The target is molbindin, a bacterial molybdate/tungstate-binding protein.

Target sequence: MNISARNLLSGKVTTVRKGAINSEVELSLDGGETIAAVITNASLEEMGIKEGMEAFALVKAPLVIIAKGNTGLKFSARNVLQGTVKKIAQGSVNAEISIQLQGSGIITSIITKGSVAAMALQEGDQVSAIFKASSVILAVKA

Starting nanobody binder, numbered sequentially along the chain: DVQLQESGGGLVQAGGSLRLSCAASGSISDFRYMGWWRQAPGKEREFVARISPDGYPYLADSVKGRFTISIDSAENTLALQMNRLKPEDTAVYYCFAFDSWQYWGQGTQVTVSS

Predicted structure:
Amino acid sequence: MNISARNLLSGKVTTVRKGAINSEVELSLDGGETIAAVITNASLEEMGIKEGMEAFALVKAPLVIIAKGNTGLKFSARNVLQGTVKKIAQGSVNAEISIQLQGSGIITSIITKGSVAAMALQEGDQVSAIFKASSVILAVKA
Amino acid sequence: DVQLQESGGGLVQAGGSLRLSCAASGSISDFRYMGWWRQAPGKEREFVARISPDGYPYLADSVKGRFTISIDSAENTLALQMNRLKPEDTAVYYCFAFDSWQYWGQGTQVTVSS
């Protein structure tokens, strides 16, 4: 894949909620997970996004927050995806965390090594991947 | 503390129908969505269907056209109507609910004889 965003998730458009200036588009992944994206009405129209279309959600790994376990919090971020830590790849300053969703989807987050240590994050941990709908870029085939 | 209880499983002949129900201890309208997964012996769990509180369903391709998912807000229950059942539909069916964390029922066995 020739796109620098670490997360490119394939799904089907299942809901389009048109607002005055922006629209919320929901993709459903193969495990029934939902990813919400907020895009301008101009982009929605130009891209021809409609329910039933295949689309891709792109999210940069540093924009994905990890919460370990059930925090008991409700988040204003529209995207909260639960999964299992599959891999922790330690670099010199940061760590890349691969999170296996219930379906086939994998979400990658980049956090500091300090955060990994502070959270005592390990492979097999149940976590939530958290990111804003406005941080999701939608793509469709041309 | 969310508790989910499935009911309605059983044995049915191929071509037959079953209706599964899931009762939730909390208000169904508080979840982002609810749904069903299934697990056949020796296989990984498979997504079946989900529905949001405002009634937008999404079903796996393998069951689309045969299964219908619905919410009864007055009864605070989730239902799965399974029609034209096939032996391949034999599995333990799990109710799930999601708000910011996933909650699972204990499962109900569905067996479809040929």

Every structure described here, and every gain or loss in binding, is a computational estimate rather than a measurement.

## Round 1

What does Arg50Tyr do in the binder's CDR2 loop? It is predicted to diminish binding greatly. Arg50 hydrogen-bonds to target Ser28 and the backbone of target Gly32, whereas the mutant cannot be placed reliably. A rigid ring probably cannot reproduce arginine's reach and bonding geometry. The starting design remains the running best.

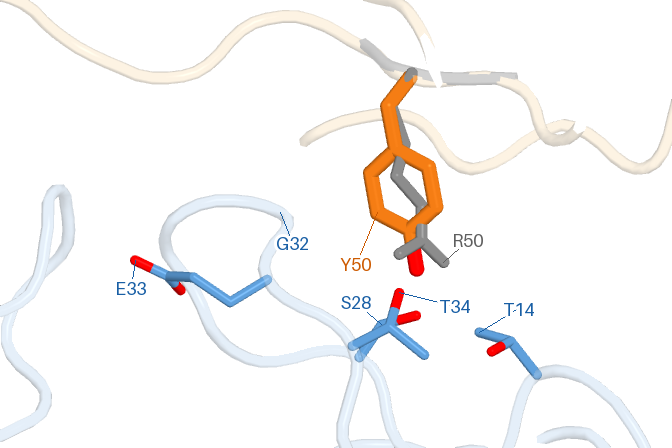
Arg50Tyr is overlaid on the earlier pose, with the old side chain gray, the new one orange, and target residues including Ser28 and Gly32 blue. Dashes in these pictures mark polar contacts in a single prediction; the text follows the consensus of the predictions, so the two can differ.

## Round 2

How do Asp54Glu in CDR2 and Phe98Gln and Asp99Glu in CDR3 fare together? The modelled interface improves, and all three enter the running best.

Glu54 preserves the salt bridge to target Arg17. Where Phe98 rested against target Val80, Gln98 hydrogen-bonds to its backbone. Glu99 grazes target Lys74 and Val80, while Asp99 had no steady partner. Elsewhere, binder Arg32 gains contact with target Val80 and a hydrogen bond to the target's Phe75 backbone, and the backbone of binder Ser100 bonds to target Ser128. The added polar contacts may explain the gain, but no single mutation can be credited.

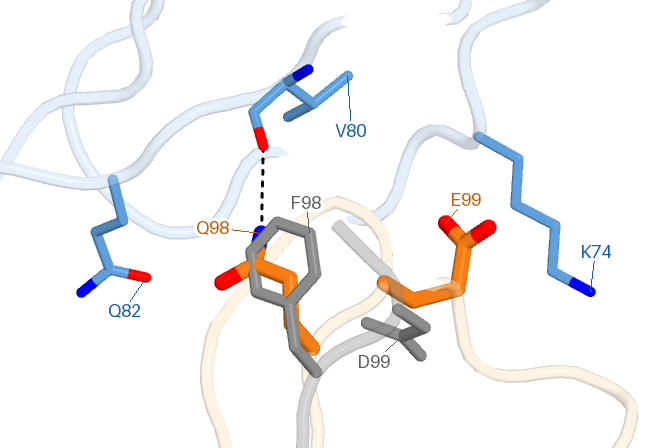
Phe98Gln and Asp99Glu are shown with target Lys74, Val80 and Gln82.

## Round 3

What follows from pairing Arg50Leu with Tyr103Leu in CDR3? The variant is a much poorer predicted binder and is discarded. It has no dependable pose. Tyr103 only brushed target Asn70, so the likelier cause is that leucine cannot supply Arg50's hydrogen bonds to target Ser28 and Gly32.

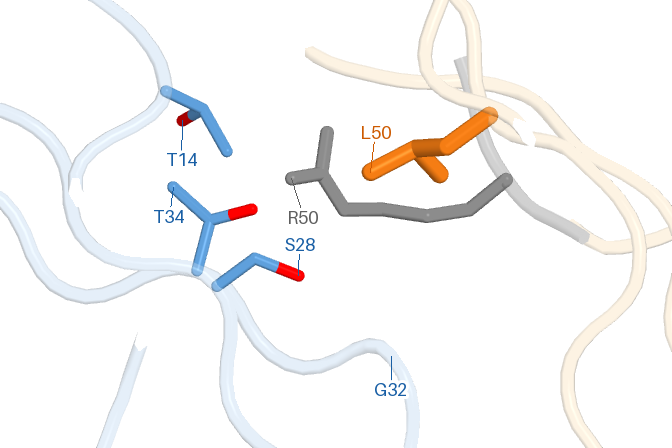
Arg50Leu appears beside target Thr14, Ser28, Gly32 and Thr34.

## Round 4

What happens when Tyr58Lys puts a positive charge in CDR2? The modelled interface deteriorates sharply, so Tyr58 stays. Its ring lies against target Thr14, Ser28 and Gly32, while the lysine variant finds no convincing placement. These small residues plausibly offer a shallow surface that suits a broad ring more than a flexible, charged chain.

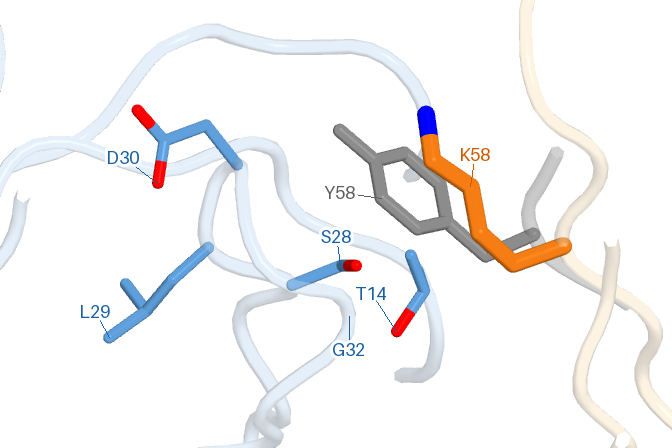
Tyr58Lys is drawn with target residues including Thr14, Ser28 and Gly32.

## Round 5

How does the binder respond to Arg50Thr, Trp101Tyr and Gln102Tyr? It is predicted to bind far worse, and none is kept. In the running best, Trp101 covers target Gly69, Asn70, Gln82 and Gln126, and binder Gln102 hydrogen-bonds to target Gln82 and the target's own Gln102. The variant's pose is too uncertain to show what survives, and losing Arg50 could alone account for the result.

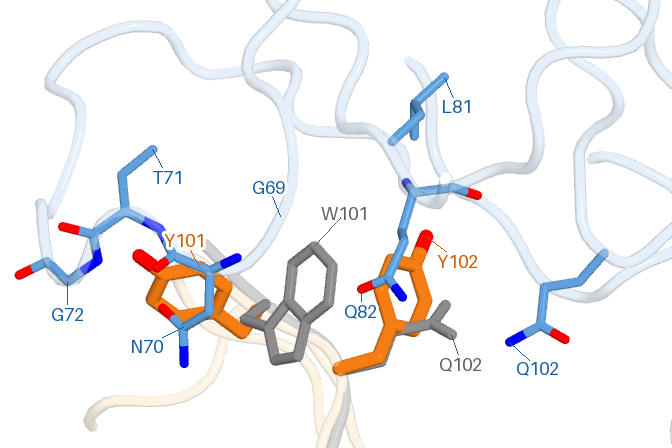
Trp101Tyr and Gln102Tyr are overlaid on the earlier pose near target Gly69, Asn70, Gln82 and Gln102.

## Round 6

What does Gln102Ile do by itself? It is predicted to boost binding and joins the running best. Ile102 keeps the hydrogen bond from its backbone to target Gln82 and still nestles against target Gln82 and Gln102, giving up the side-chain bond to the latter. Exposed hydrogen bonds compete with water, so a nonpolar fit against the glutamines' carbon chains may be worth more here.

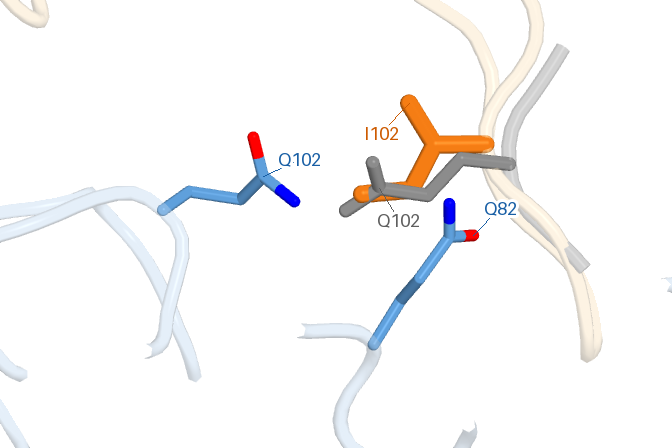
Binder Gln102Ile is shown with target Gln82 and Gln102.

## Round 7

Where do the aromatic substitutions Tyr58Ala, Trp101Phe and Tyr103Trp lead? They give a far poorer predicted binder and are dropped.

Ala58 scarcely reaches target Thr14 and Ser28. Phe101 retains target Gly69 and Asn70 but loses Gln82 and Gln126, and Trp103 only skims target Asn70, to which Tyr103 hydrogen-bonds in the running best. Binder Ile102 also loses its bond to target Gln82 and its contact with target Gln102. New contacts with target Thr15 and Gln82 apparently cannot offset these scattered losses.

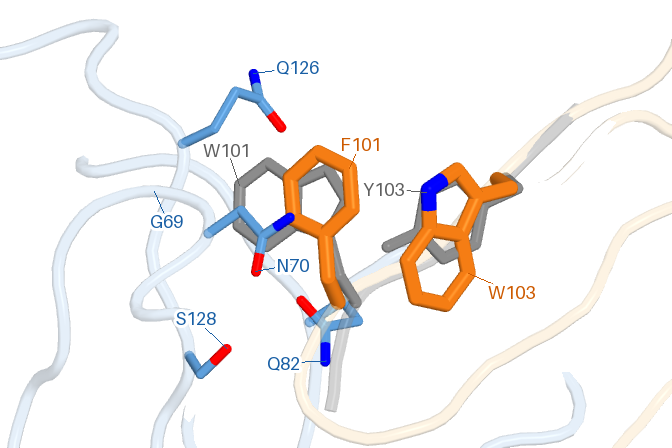
Trp101Phe and Tyr103Trp appear with target Gly69, Asn70, Gln82, Gln126 and Ser128.

## Round 8

What about Tyr58Asn with Ile102Leu? Predicted binding diminishes steeply, leaving the running best unchanged. Leu102 makes the same contacts as isoleucine, while Asn58 exchanges the ring's broad coverage for a hydrogen bond to target Ser28. This points to position 58, where covering the surface seems more valuable than adding a polar bond.

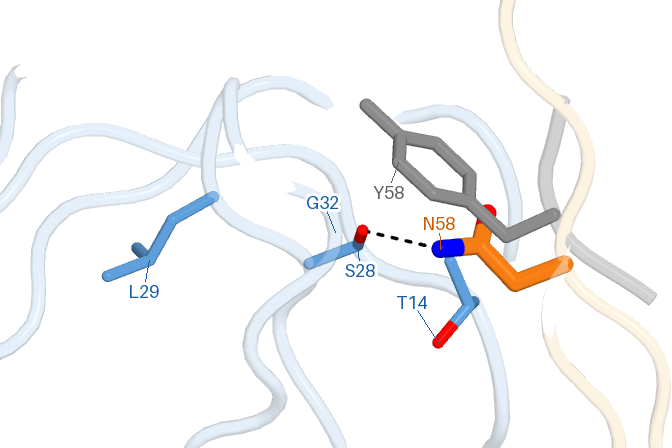
Tyr58Asn is shown beside target Thr14, Ser28, Leu29 and Gly32.

## Round 9

How does CDR3 take Ser100Val? The modelled interface deteriorates severely, and serine is retained. Ser100 hydrogen-bonds to the backbone of target Leu73, touches target Phe75 and bonds through its own backbone to target Ser128. With valine, no trustworthy pose emerges, perhaps because it lacks the hydroxyl and adds a branch in a confined space.

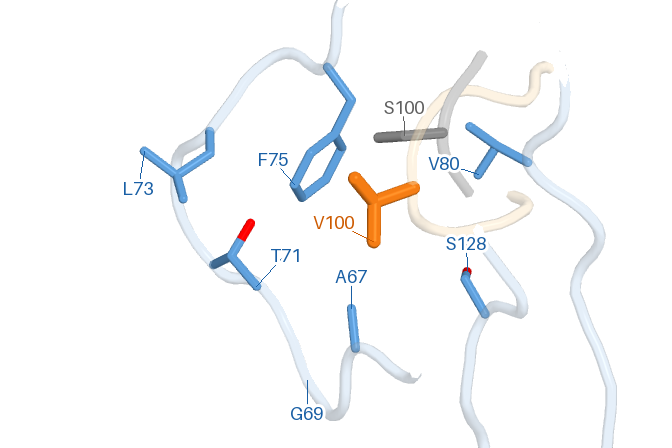
Ser100Val is drawn among target residues including Leu73, Phe75 and Ser128.

## Round 10

What is the effect of Ile102Thr? The design is predicted to bind worse, so Ile102 stays. Threonine keeps the backbone hydrogen bond to target Gln82 and adds a side-chain bond to it, but loses the close fit against target Gln82 and Gln102. As in round 6, nonpolar contact appears to matter more at this position.

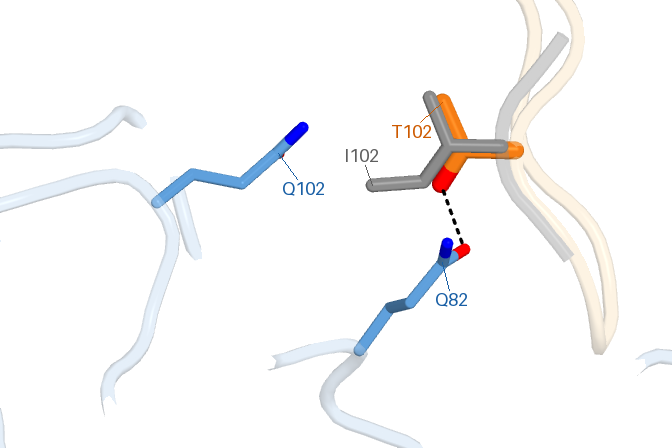
Binder Ile102Thr appears with target Gln82 and Gln102.

## Round 11

What do Pro53Thr and Tyr56Arg bring to CDR2? Together they make a better predicted binder, which becomes the running best.

Position 53 has no steady target contact before or after. Tyr56 only grazed target Thr15 and Arg17, whereas Arg56 lies along target Thr15, hydrogen-bonds to it and to the backbone of target Thr14, and forms a salt bridge with target Glu51. Meanwhile, binder Arg32 loses bonds to the target backbone at Phe75 and Ala77, as does binder Gln98 at target Val80. Arginine's reach and charge probably drive the gain, although it is not tested alone.

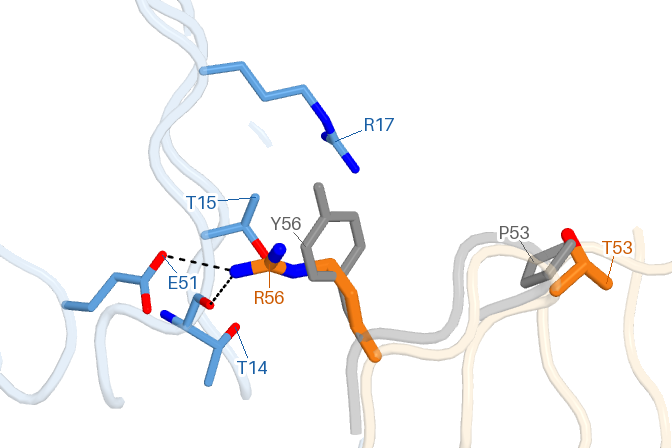
Tyr56Arg and Pro53Thr are shown with target Thr14, Thr15, Arg17 and Glu51.

## Round 12

How do the neighbouring mutations Glu99Asp and Ser100Pro turn out? They are predicted to diminish binding greatly and are set aside. In the running best, Glu99 leans on target Lys74, and Ser100 engages target Leu73 and Phe75. The variant cannot be positioned with confidence. Proline removes the hydroxyl and constrains the loop, which may explain this, though the shorter Asp99 could contribute.

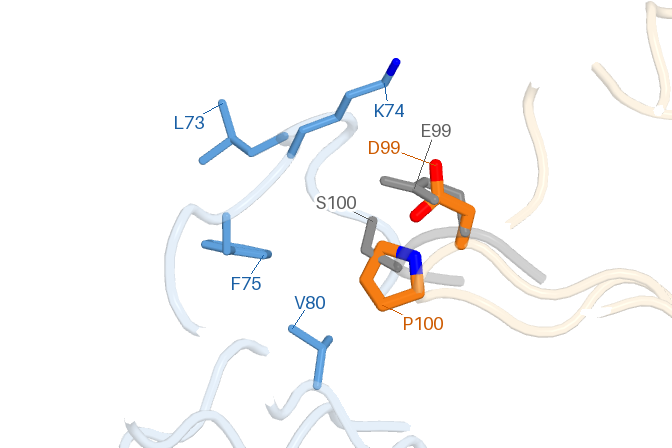
Ser100Pro and Glu99Asp are overlaid on the earlier pose beside target Leu73, Lys74, Phe75 and Val80.

## Round 13

What comes of Arg56Thr, Glu99Asp and Tyr103Thr? The modelled interface deteriorates, and the running best stands. Thr56 just brushes target Thr14 and Thr15, without the hydrogen bonds or the salt bridge to target Glu51. Asp99 loses target Lys74, Thr103 loses target Asn70, and binder Ser100 no longer rests on target Phe75. All three replacements seem too short to engage the former partners.

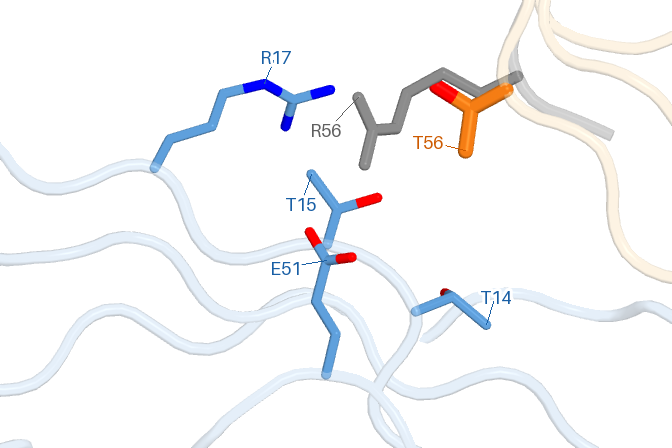
Arg56Thr is drawn with target Thr14, Thr15, Arg17 and Glu51.

## Round 14

How does Tyr58Met compare with the running best? It is a poorer predicted binder and is not adopted. Met58 maintains contact with target Ser28 and Gly32 but misses Thr14. The penalty is milder than lysine's in round 4, suggesting that a sizeable nonpolar chain can do part of the ring's job.

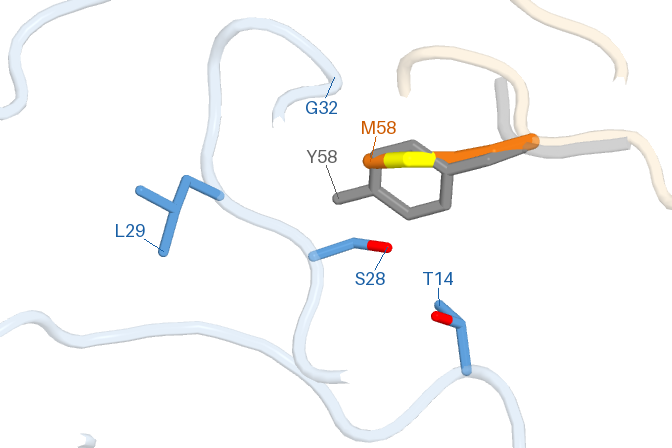
Tyr58Met appears beside target Thr14, Ser28, Leu29 and Gly32.

## Round 15

What if Arg50Ala, Tyr58His and Ile102Val are combined? The variant is predicted to bind much worse and is discarded. Alanine cannot make Arg50's hydrogen bonds, which now extend to target Thr34, and histidine and valine offer less surface than the residues they replace. With no reliable pose, their separate effects remain unknown.

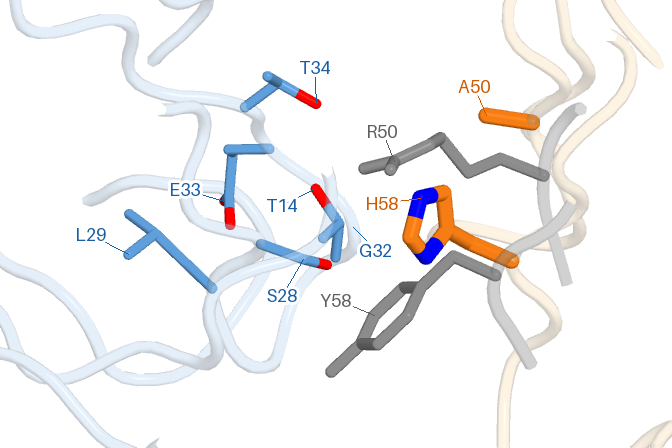
Tyr58His and Arg50Ala are shown with target residues including Thr14, Ser28, Gly32 and Thr34.

## Round 16

What results when Arg50Tyr and Tyr58Arg swap side chains, alongside Tyr103Glu? Predicted binding diminishes drastically, so the running best holds. The variant has no credible placement. Arg50 and Tyr58 both meet target Ser28 and Gly32, but their roles do not appear interchangeable. Replacing Tyr103, the partner of target Asn70, may add to the cost.

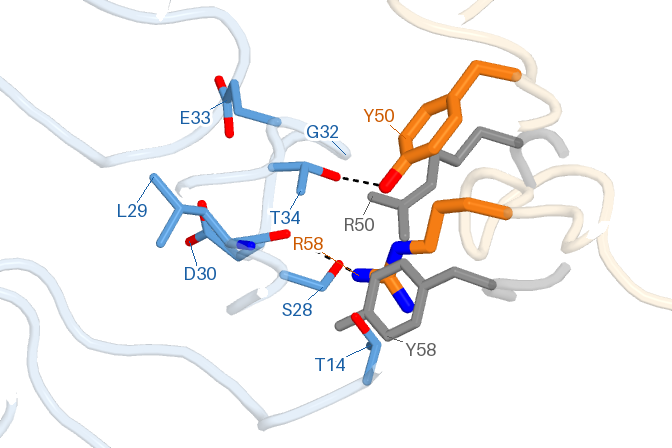
Arg50Tyr and Tyr58Arg are drawn near target Thr14, Ser28, Gly32 and Thr34.

## Round 17

How does Arg32Gln in CDR1 fare with Arg50Phe and Tyr58His? The modelled interface deteriorates greatly, and all three are rejected. Arg32 hydrogen-bonds to the backbone of target Arg78 while sitting near its positive charge. Glutamine could ease that repulsion, but the uncertain pose and the replacement of Arg50 and Tyr58 make its effect impossible to judge.

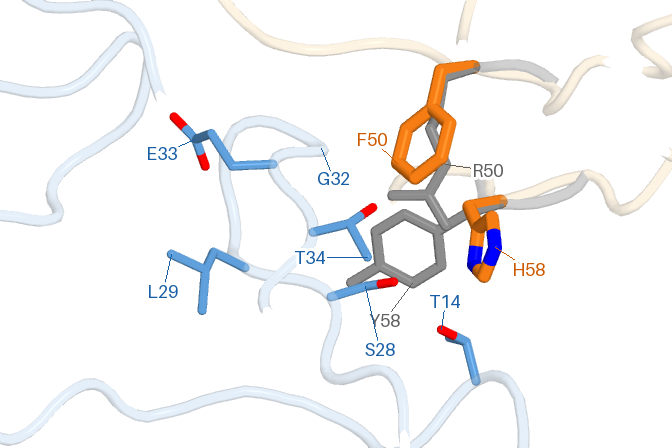
Arg50Phe and Tyr58His are overlaid on the earlier pose near target Thr14, Ser28, Gly32 and Thr34.

## The overall best

The design from round 11 ranks highest, carrying Pro53Thr, Asp54Glu, Tyr56Arg, Phe98Gln, Asp99Glu and Gln102Ile. It is predicted to bind far better than the start, with moderate confidence in its modelled interface.

Final sequence: DVQLQESGGGLVQAGGSLRLSCAASGSISDFRYMGWWRQAPGKEREFVARISTEGRPYLADSVKGRFTISIDSAENTLALQMNRLKPEDTAVYYCFAQESWIYWGQGTQVTVSS

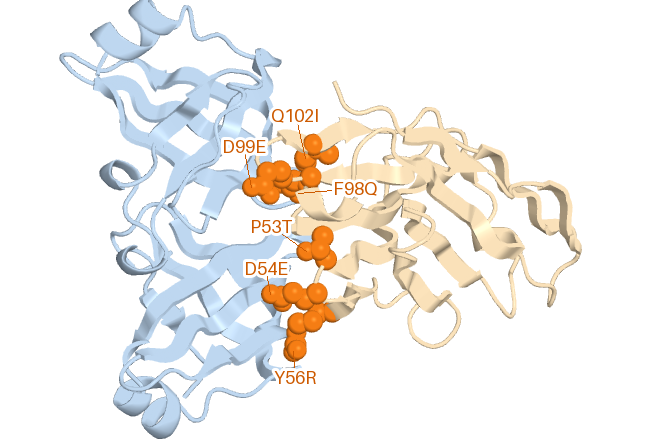
The whole final complex shows the target in pale blue and the binder in pale orange, with side chains that differ from the start as orange spheres.

## What this target wants

Along the target strands carrying Thr14, Ser28 and Thr34, the predictions favor binder Arg50 as a long hydrogen-bond donor and Tyr58 as a broad aromatic cover. Nearby, they favor complementary charges: an acidic residue at binder position 54 for target Arg17, and probably Arg56 for target Glu51. Binder Tyr33, Trp37 and Phe47 add aromatic contacts around target Gly31 to Thr34, although no round tests them.

In CDR3, the predictions favor the small hydroxyl side chain of Ser100 beside target Leu73, and nonpolar Ile102 against target Gln82 and Gln102. The reach of binder Glu99, Trp101 and Tyr103 also looks useful, but they change only in combinations.

The predictions argue against replacing binder Arg50, shrinking or charging position 58, putting valine or proline at position 100, and trading close surface contact at 58 or 102 for an extra hydrogen bond.